The target is Autophagy-related 8a, isoform A, a ubiquitin-like autophagy protein, and the binder is a nanobody of 124 residues.

Target sequence: MKFQYKEEHAFEKRRAEGDKIRRKYPDRVPVIVEKAPKARIGDLDKKKYLVPSDLTVGQFYFLIRKRIHLRPEDALFFFVNNVIPPTSATMGSLYQEHHEEDYFLYIAYSDENVYGMAKIN

Starting design: QVQLQESGGGLVQAGGSLRLSCAASEHIDDDYWMGWFRQAPGKEREFVAAILLAINYSYYADSVKGRFTISRDNAKRTQYLQMSSLKPEDTAVYYCAAGDILLDLTDPEEYDYWGQGTQVTVSS

Predicted complex (target, then binder):
Amino acid sequence: MKFQYKEEHAFEKRRAEGDKIRRKYPDRVPVIVEKAPKARIGDLDKKKYLVPSDLTVGQFYFLIRKRIHLRPEDALFFFVNNVIPPTSATMGSLYQEHHEEDYFLYIAYSDENVYGMAKIN
Amino acid sequence: QVQLQESGGGLVQAGGSLRLSCAASEHIDDDYWMGWFRQAPGKEREFVAAILLAINYSYYADSVKGRFTISRDNAKRTQYLQMSSLKPEDTAVYYCAAGDILLDLTDPEEYDYWGQGTQVTVSS
């Protein structure tokens, strides 16, 4: 999956920052959240988040929905390594399984249940 | 505009308990973050606890886990910080705060509304 954060920040800089965050905040996980390509959904005003490890994926869905002002009927899907994570998982367990070598967890969000898919009007 | 007012601060012996209250000037929906921060003399303001009732989620700084409990009573426009097993290190001015769209609940810049603070002093 493509993330603008990786294009904007060199790997060694990201890894140094991620390592520092994990050492300073052992009960939270650093997460990059970006809109998937071609998604027709609201933007986030920032990409980097420090999320409590015991927060569930379902709870994180709610927070993202609220921040981008989604209506209850609007669809939202998360993608981690091109897979939709289970809503009952914790952000901590998701981080342990899927964090990258820079110590960040990367999440894409979309209004479609297939990564990079766009609706044709 | 929401205005926040803290109360319940005071002097307490180590090992004692206090309950802080934060009253809001108008009804706050259960999808707001309500938080507590504290500032000791010569230190930066630090996160204590936050609650978001809409997802039944509370988060605590490590230094207060197991001793402090945050709660909210929307019917009375009030949130509470129940503090027990108090230590001299808990001595600070305690501030309540509120914000409706947060993803980093420990960052004071994410909170839109602040109270004026209430002093808590824990004697040994």

Residues are numbered sequentially along each chain, not by an antibody scheme. The structures here are models, and the effect of each mutation is inferred from a prediction, never measured.

The starting design sits with all three CDR loops on the target. From CDR1, D31 forms a salt bridge with target K66 and W33 rests on target L63. From CDR2, A54 and I55 cover the target helix carrying Q59, F62 and L63, while Y57 and Y59 lie on target P52 and hydrogen-bond to target D54 and D27, respectively. From CDR3, I101 and L103 between them contact target Y49, L63, K66 and R67, T106 hydrogen-bonds to target R28, and E110 pairs with target K46. Each candidate is made from the working design, the best so far, and compared with it. Mutated positions always belong to the binder.

We begin in CDR3 with L102->Y + L105->F. The first leucine only grazes target R67, and the second only grazes target P52. Against the target, this variant shows a predicted gain in affinity. Y102 now lies against R67 and hydrogen-bonds to it, and F105 rests on P52. A salt bridge to target K46 also passes from binder E110 to binder D104. The larger rings probably reach surfaces that the leucines could not, though we cannot divide the credit between them. This becomes the working design.

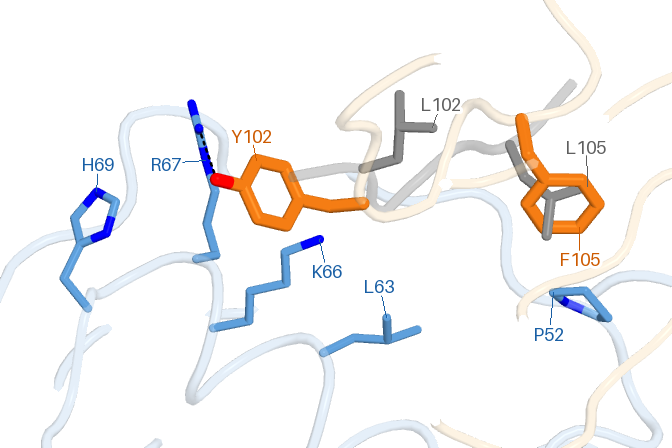
L102->Y + L105->F near target P52, L63, K66 and R67, with old side chains in gray, new ones in orange and target residues in blue. These views use one predicted model apiece and draw its polar contacts as dashes; only those that persist from model to model count as bonds in the text.

D100->S replaces a CDR3 aspartate that forms a salt bridge with target K66. Binding is predicted to worsen. Serine makes no stable contact with the target, and binder D31 loses a backbone hydrogen bond to K66. A short, neutral side chain apparently cannot stand in for the charge pair, so D100 stays.

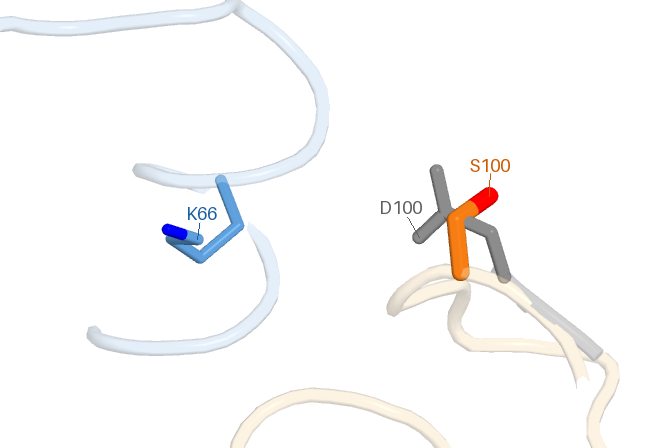
D100->S beside target K66.

D104->S makes the same exchange at an aspartate paired with target K46. Edited this way, the binder is expected to bind about as strongly. The salt bridge goes, and serine adds nothing in its place. Exposed charge pairs can be worth little because water competes for both partners, which may be the case here. The working design keeps D104.

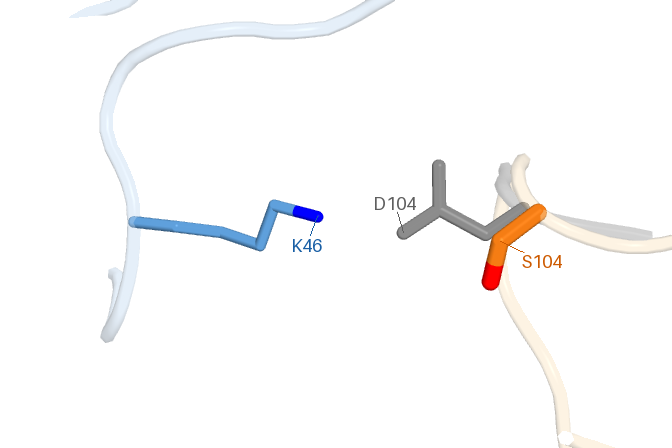
D104->S beside target K46.

L103->I + F105->P changes a leucine nestled against target Y49, F60 and L63 and the ring resting on target P52. If we introduce both, the prediction is much looser binding. No reliable bound arrangement emerges, so there are no new contacts to read. Isoleucine branches close to the backbone and proline restricts it, so either might distort CDR3. Neither is kept.

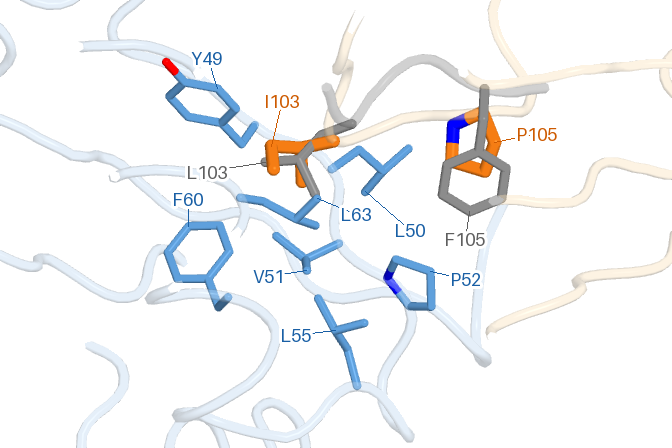
L103->I + F105->P among target Y49, P52, F60 and L63.

D100->F returns to the aspartate paired with target K66, this time with an aromatic ring. I read the prediction as a large loss for binding. Phenylalanine merely brushes target K66 and H69, and binder D31 again loses its backbone hydrogen bond. Since both a small polar residue and a large hydrophobic one fall short, the negative charge is probably what matters. D100 stays.

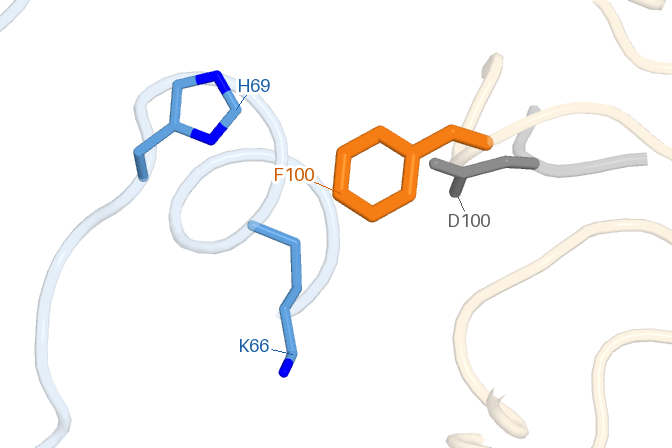
D100->F near target K66 and H69.

A54->L + I101->F enlarges an alanine that sits on target F62 and an isoleucine that now only skims target K66. Once both are in the sequence, predicted affinity is higher. The binder shifts on the target, with L54 against target L63 and K66, and F101 against target Y49, L63 and R67. Binder L52 also reaches L63, and binder D30 and D31 form salt bridges with K66 and R67, respectively, while binder Y59 lets go of target R28. Fuller burial of L63 is a plausible reason, although the two mutations and the shift cannot be separated. This is the new working design.

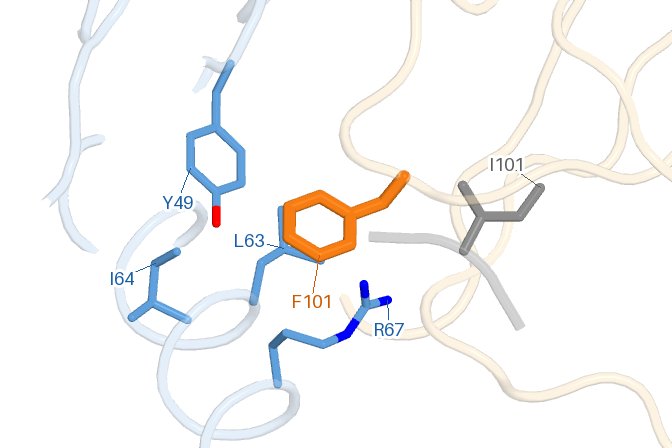
I101->F among target Y49, L63, I64 and R67.

L54->G + F101->D alters those same positions, the leucine on target L63 and K66 and the ring on target Y49, L63 and R67. This variant shows a large predicted loss in affinity. Glycine hardly reaches target F62. D101 forms salt bridges with target K46 and R67, but binder D31 and D100 both lose theirs to R67. The new charge pairs seem a poor trade for hydrophobic cover, and the candidate is set aside.

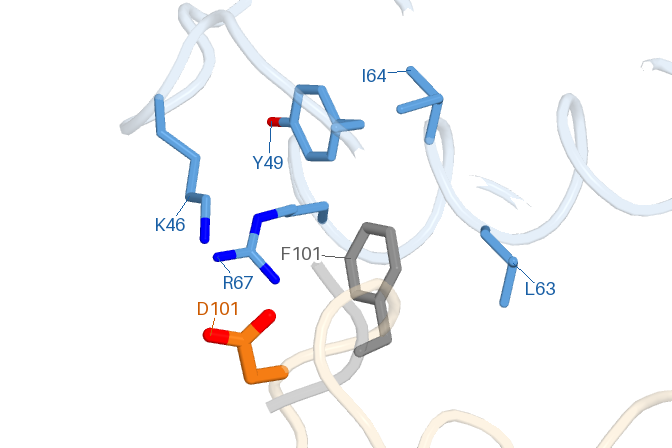
F101->D near target K46, Y49, L63 and R67.

Y59->I + F101->L replaces a tyrosine that leans on and hydrogen-bonds to target D27, along with the ring on target Y49, L63 and R67. Predicted binding worsens sharply. I59 moves onto target P52, and L101 touches L63 and K66 but leaves Y49 and R67. Binder L103 settles against Y49, F60 and L63, while binder L54 comes off L63. Staying hydrophobic is apparently not enough, though either lost ring could be responsible. Both rings stay.

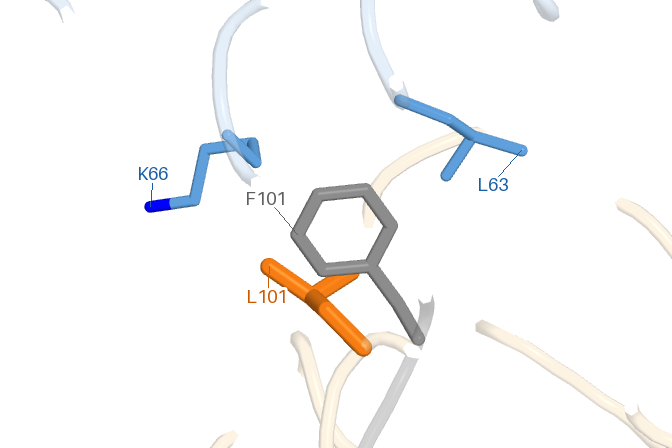
F101->L near target L63 and K66, with the old binder laid onto the new pose.

L54->Y + D104->M changes the leucine on target L63 and K66 and an aspartate whose surroundings have changed. D104 now lies against target Y25 and L50, hydrogen-bonds to Y25 and pairs with target R28. With these mutations, the binder is expected to bind less strongly. Y54 trades L63 for target F62, while M104 keeps the packing but neither polar bond. Either change could explain the loss, and the earlier tolerance of serine at 104 need not apply to this pose. The working design stands.

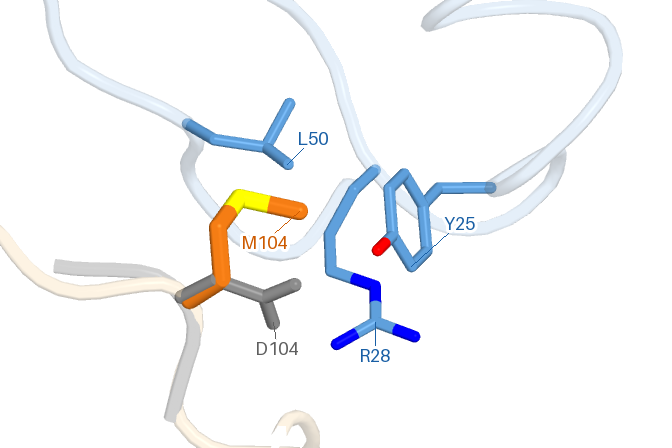
D104->M near target Y25, R28 and L50.

D31->Q + F101->D removes one acid and adds another. D31 lies against target K66 and pairs with target R67, while F101 covers target Y49, L63 and R67. If we introduce the pair, the model shows much looser binding. Q31 keeps the K66 contact without the salt bridge, and D101 scarcely meets K66 or R67. Binder D30 also loses its bridge to K66. Charge pairing and hydrophobic packing probably both suffer, and neither mutation is carried forward.

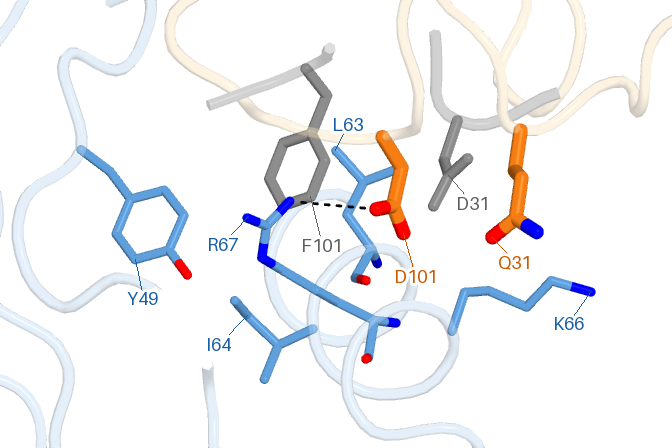
D31->Q + F101->D near target Y49, L63, K66 and R67.

Y57->I + Y102->Q exchanges two tyrosines. Y57 spans target P52, D54 and L55 and hydrogen-bonds to D54, while Y102 lies on target K46, Y49 and R67. As I see it, the prediction is a heavy loss for binding. I57 only grazes L55, and binder Y59 leaves its bond with target D27 to take over P52 and D54. Q102 retains K46 and Y49, even hydrogen-bonding to the latter, but loses R67. The broad rings likely supply surface that these replacements cannot, and both are retained.

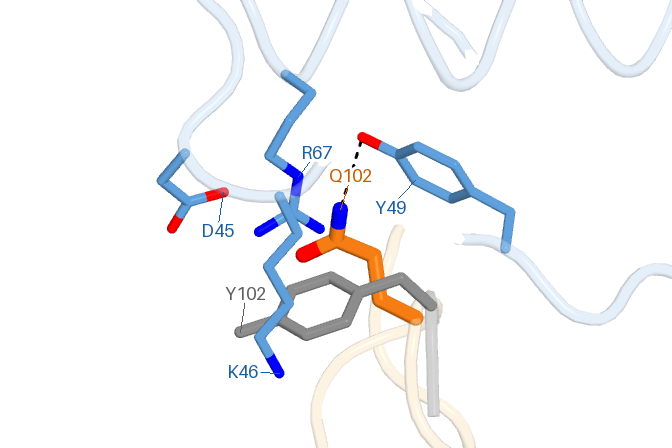
Y102->Q near target D45, K46, Y49 and R67.

Y102->L restores the original leucine in place of the ring on target K46, Y49 and R67. Once it is back, predicted affinity is far lower. Leucine finds no lasting contact, and binder D30, D31 and L52 each lose a contact with the target's K66 or L63. This single mutation shows that the tyrosine matters in its own right, perhaps by steadying the wider interface. Y102 stays.

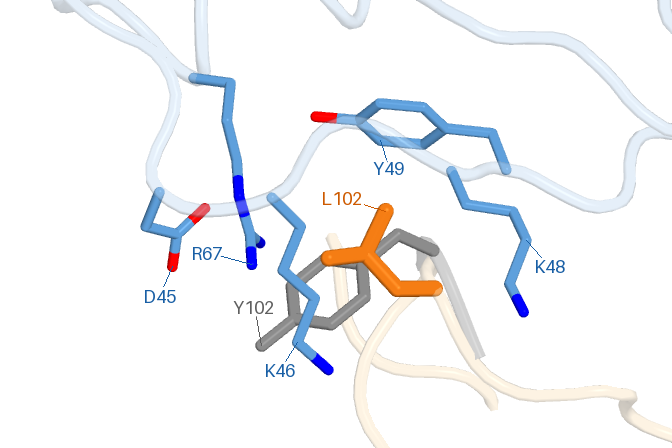
Y102->L near target K46, K48, Y49 and R67.

I55->V trims one carbon from a CDR2 side chain touching target L55, Q59, F62 and L63. This variant shows a predicted gain in affinity. Valine keeps Q59 and L63 and makes a backbone hydrogen bond to Q59, while binder W33 comes to rest on target P52. The smaller residue may let the loop seat more comfortably despite touching less of the target itself. V55 joins the working design.

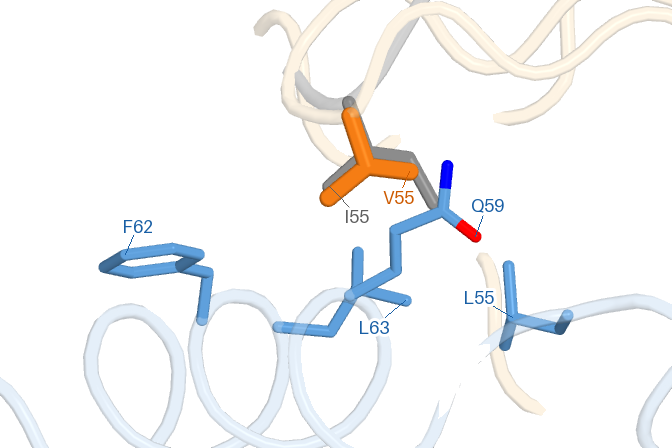
I55->V among target L55, Q59, F62 and L63.

Y57->S + F101->L takes away the tyrosine over target P52, D54 and L55 and the phenylalanine over target Y49, L63 and R67. Binding is predicted to worsen greatly, and the model cannot place the binder with confidence. Losing a ring from both CDR2 and CDR3 may leave too little to anchor it, but we cannot tell which loss weighs more. The working design is unchanged.

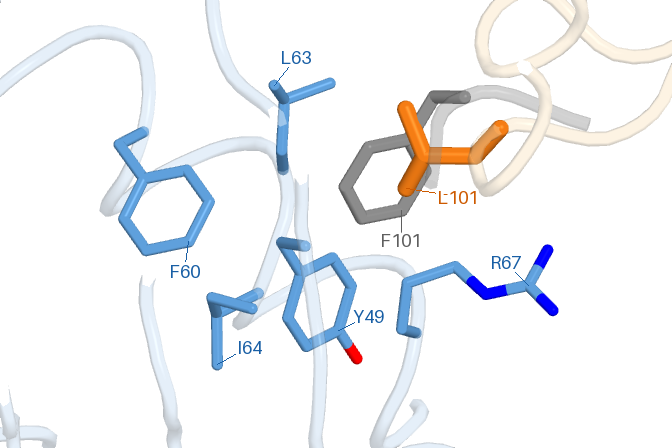
F101->L near target Y49, F60, L63 and R67.

F101->D, now on its own, replaces the ring that contacts target Y49, L63 and R67. So edited, the binder is expected to bind far less strongly. Aspartate makes only glancing contact with R67, and binder D31, W33 and V55 lose their holds on target R67, P52 and L63, respectively. Although basic residues are nearby, this spot seems to need a large nonpolar side chain, in line with the other replacements of F101. The phenylalanine stays.

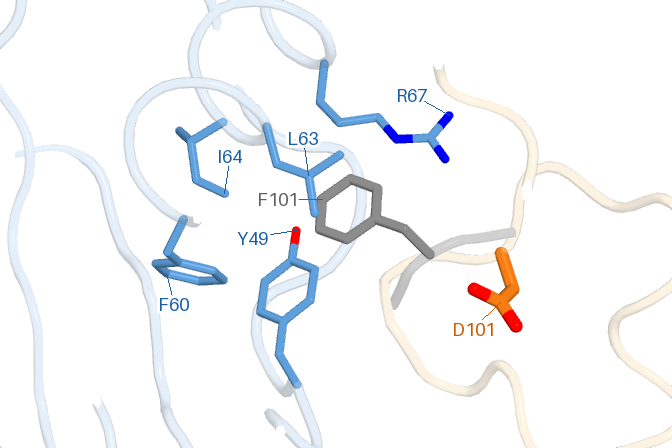
F101->D near target Y49, F60, L63 and R67.

D29->P + L53->W changes a CDR1 aspartate that just brushes target K66 and a CDR2 leucine with no stable target contact. If we introduce both, predicted binding stays about level. Neither new residue engages the target. Binder D31 gains a backbone hydrogen bond to target R67, while binder D30 loses its bridge to K66. These positions probably tolerate change because they lie outside the main contact area. The pair is not carried forward.

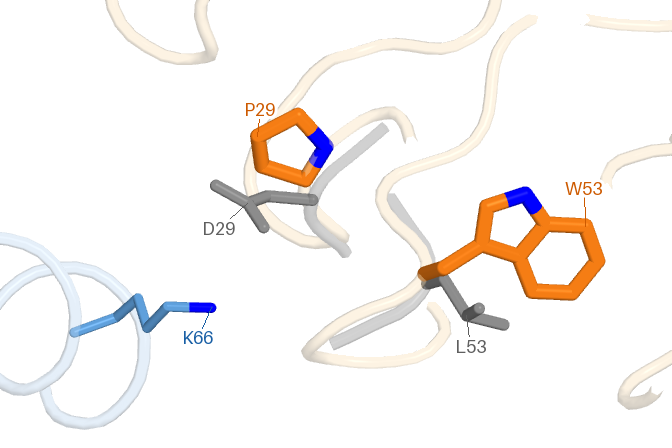
D29->P + L53->W with target K66.

L52->R + D100->S alters a leucine resting on target L63 and the aspartate now paired with target R67. I take the prediction as a severe loss for binding, with no dependable model of the complex. Serine at 100 was already unfavorable in the earlier pose. Arginine may add to the damage by bringing positive charge to a hydrophobic spot near the target's K66 and R67, but it is not tested alone. Neither is kept.

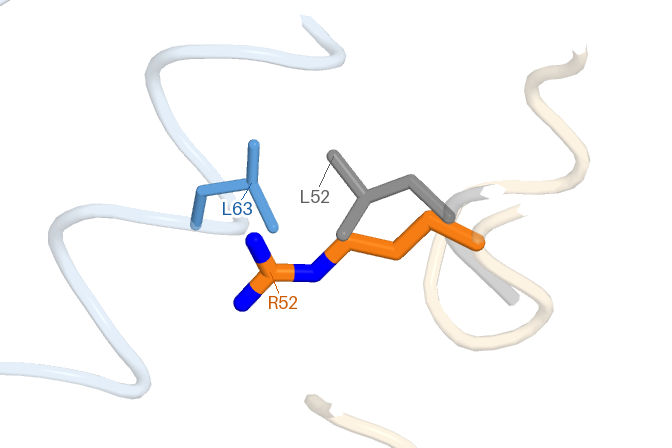
L52->R beside target L63.

L54->V shortens the leucine that lies against target L63 and K66. Once it is in the sequence, predicted affinity is much lower. Valine touches target F62 and L63 but no longer K66. Leucine seems to have the shape needed to span L63 and K66, which the alanine, glycine, tyrosine and valine seen here do not manage together. L54 stays.

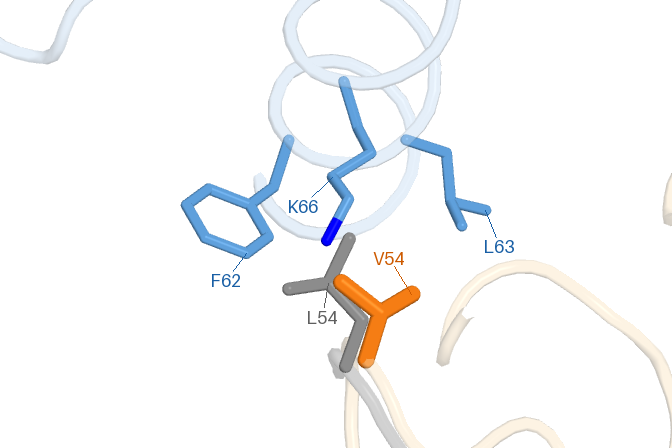
L54->V near target F62, L63 and K66.

The best design overall carries A54->L + I55->V + I101->F + L102->Y + L105->F. It is predicted to bind far better than the starting design, although its modelled interface is only moderately confident.

Final design: QVQLQESGGGLVQAGGSLRLSCAASEHIDDDYWMGWFRQAPGKEREFVAAILLLVNYSYYADSVKGRFTISRDNAKRTQYLQMSSLKPEDTAVYYCAAGDFYLDFTDPEEYDYWGQGTQVTVSS

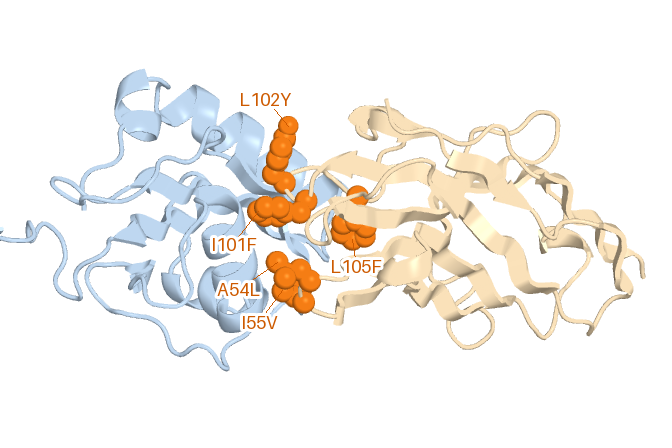
The whole final complex, with the target in pale blue, the binder in pale orange and the side chains that differ from the start as orange spheres.

The predictions favor a binder that covers target L63 and Y49 with closely fitted hydrophobic side chains. Around L63, that means leucines at binder positions 52 and 54, a compact valine at 55 and phenylalanine at 101, with tyrosine at 102 lying on target K46 and Y49. Single mutations support the choices at 54, 55, 101 and 102. Binder W33, Y57 and F105 surround target P52, and binder Y59 hydrogen-bonds to target D27, though none of these is tested alone.

Around this core, the predictions favor acids facing the target's basic residues: binder D30 at K66, D31 and D100 at R67, and D104 at R28, which binder T106 also hydrogen-bonds to. The evidence is clearest for D100. They disfavor removing that charge, putting an acid at 101, shortening L54 or exchanging the contacting rings for smaller side chains, while changes at binder positions 29 and 53 appear to offer little.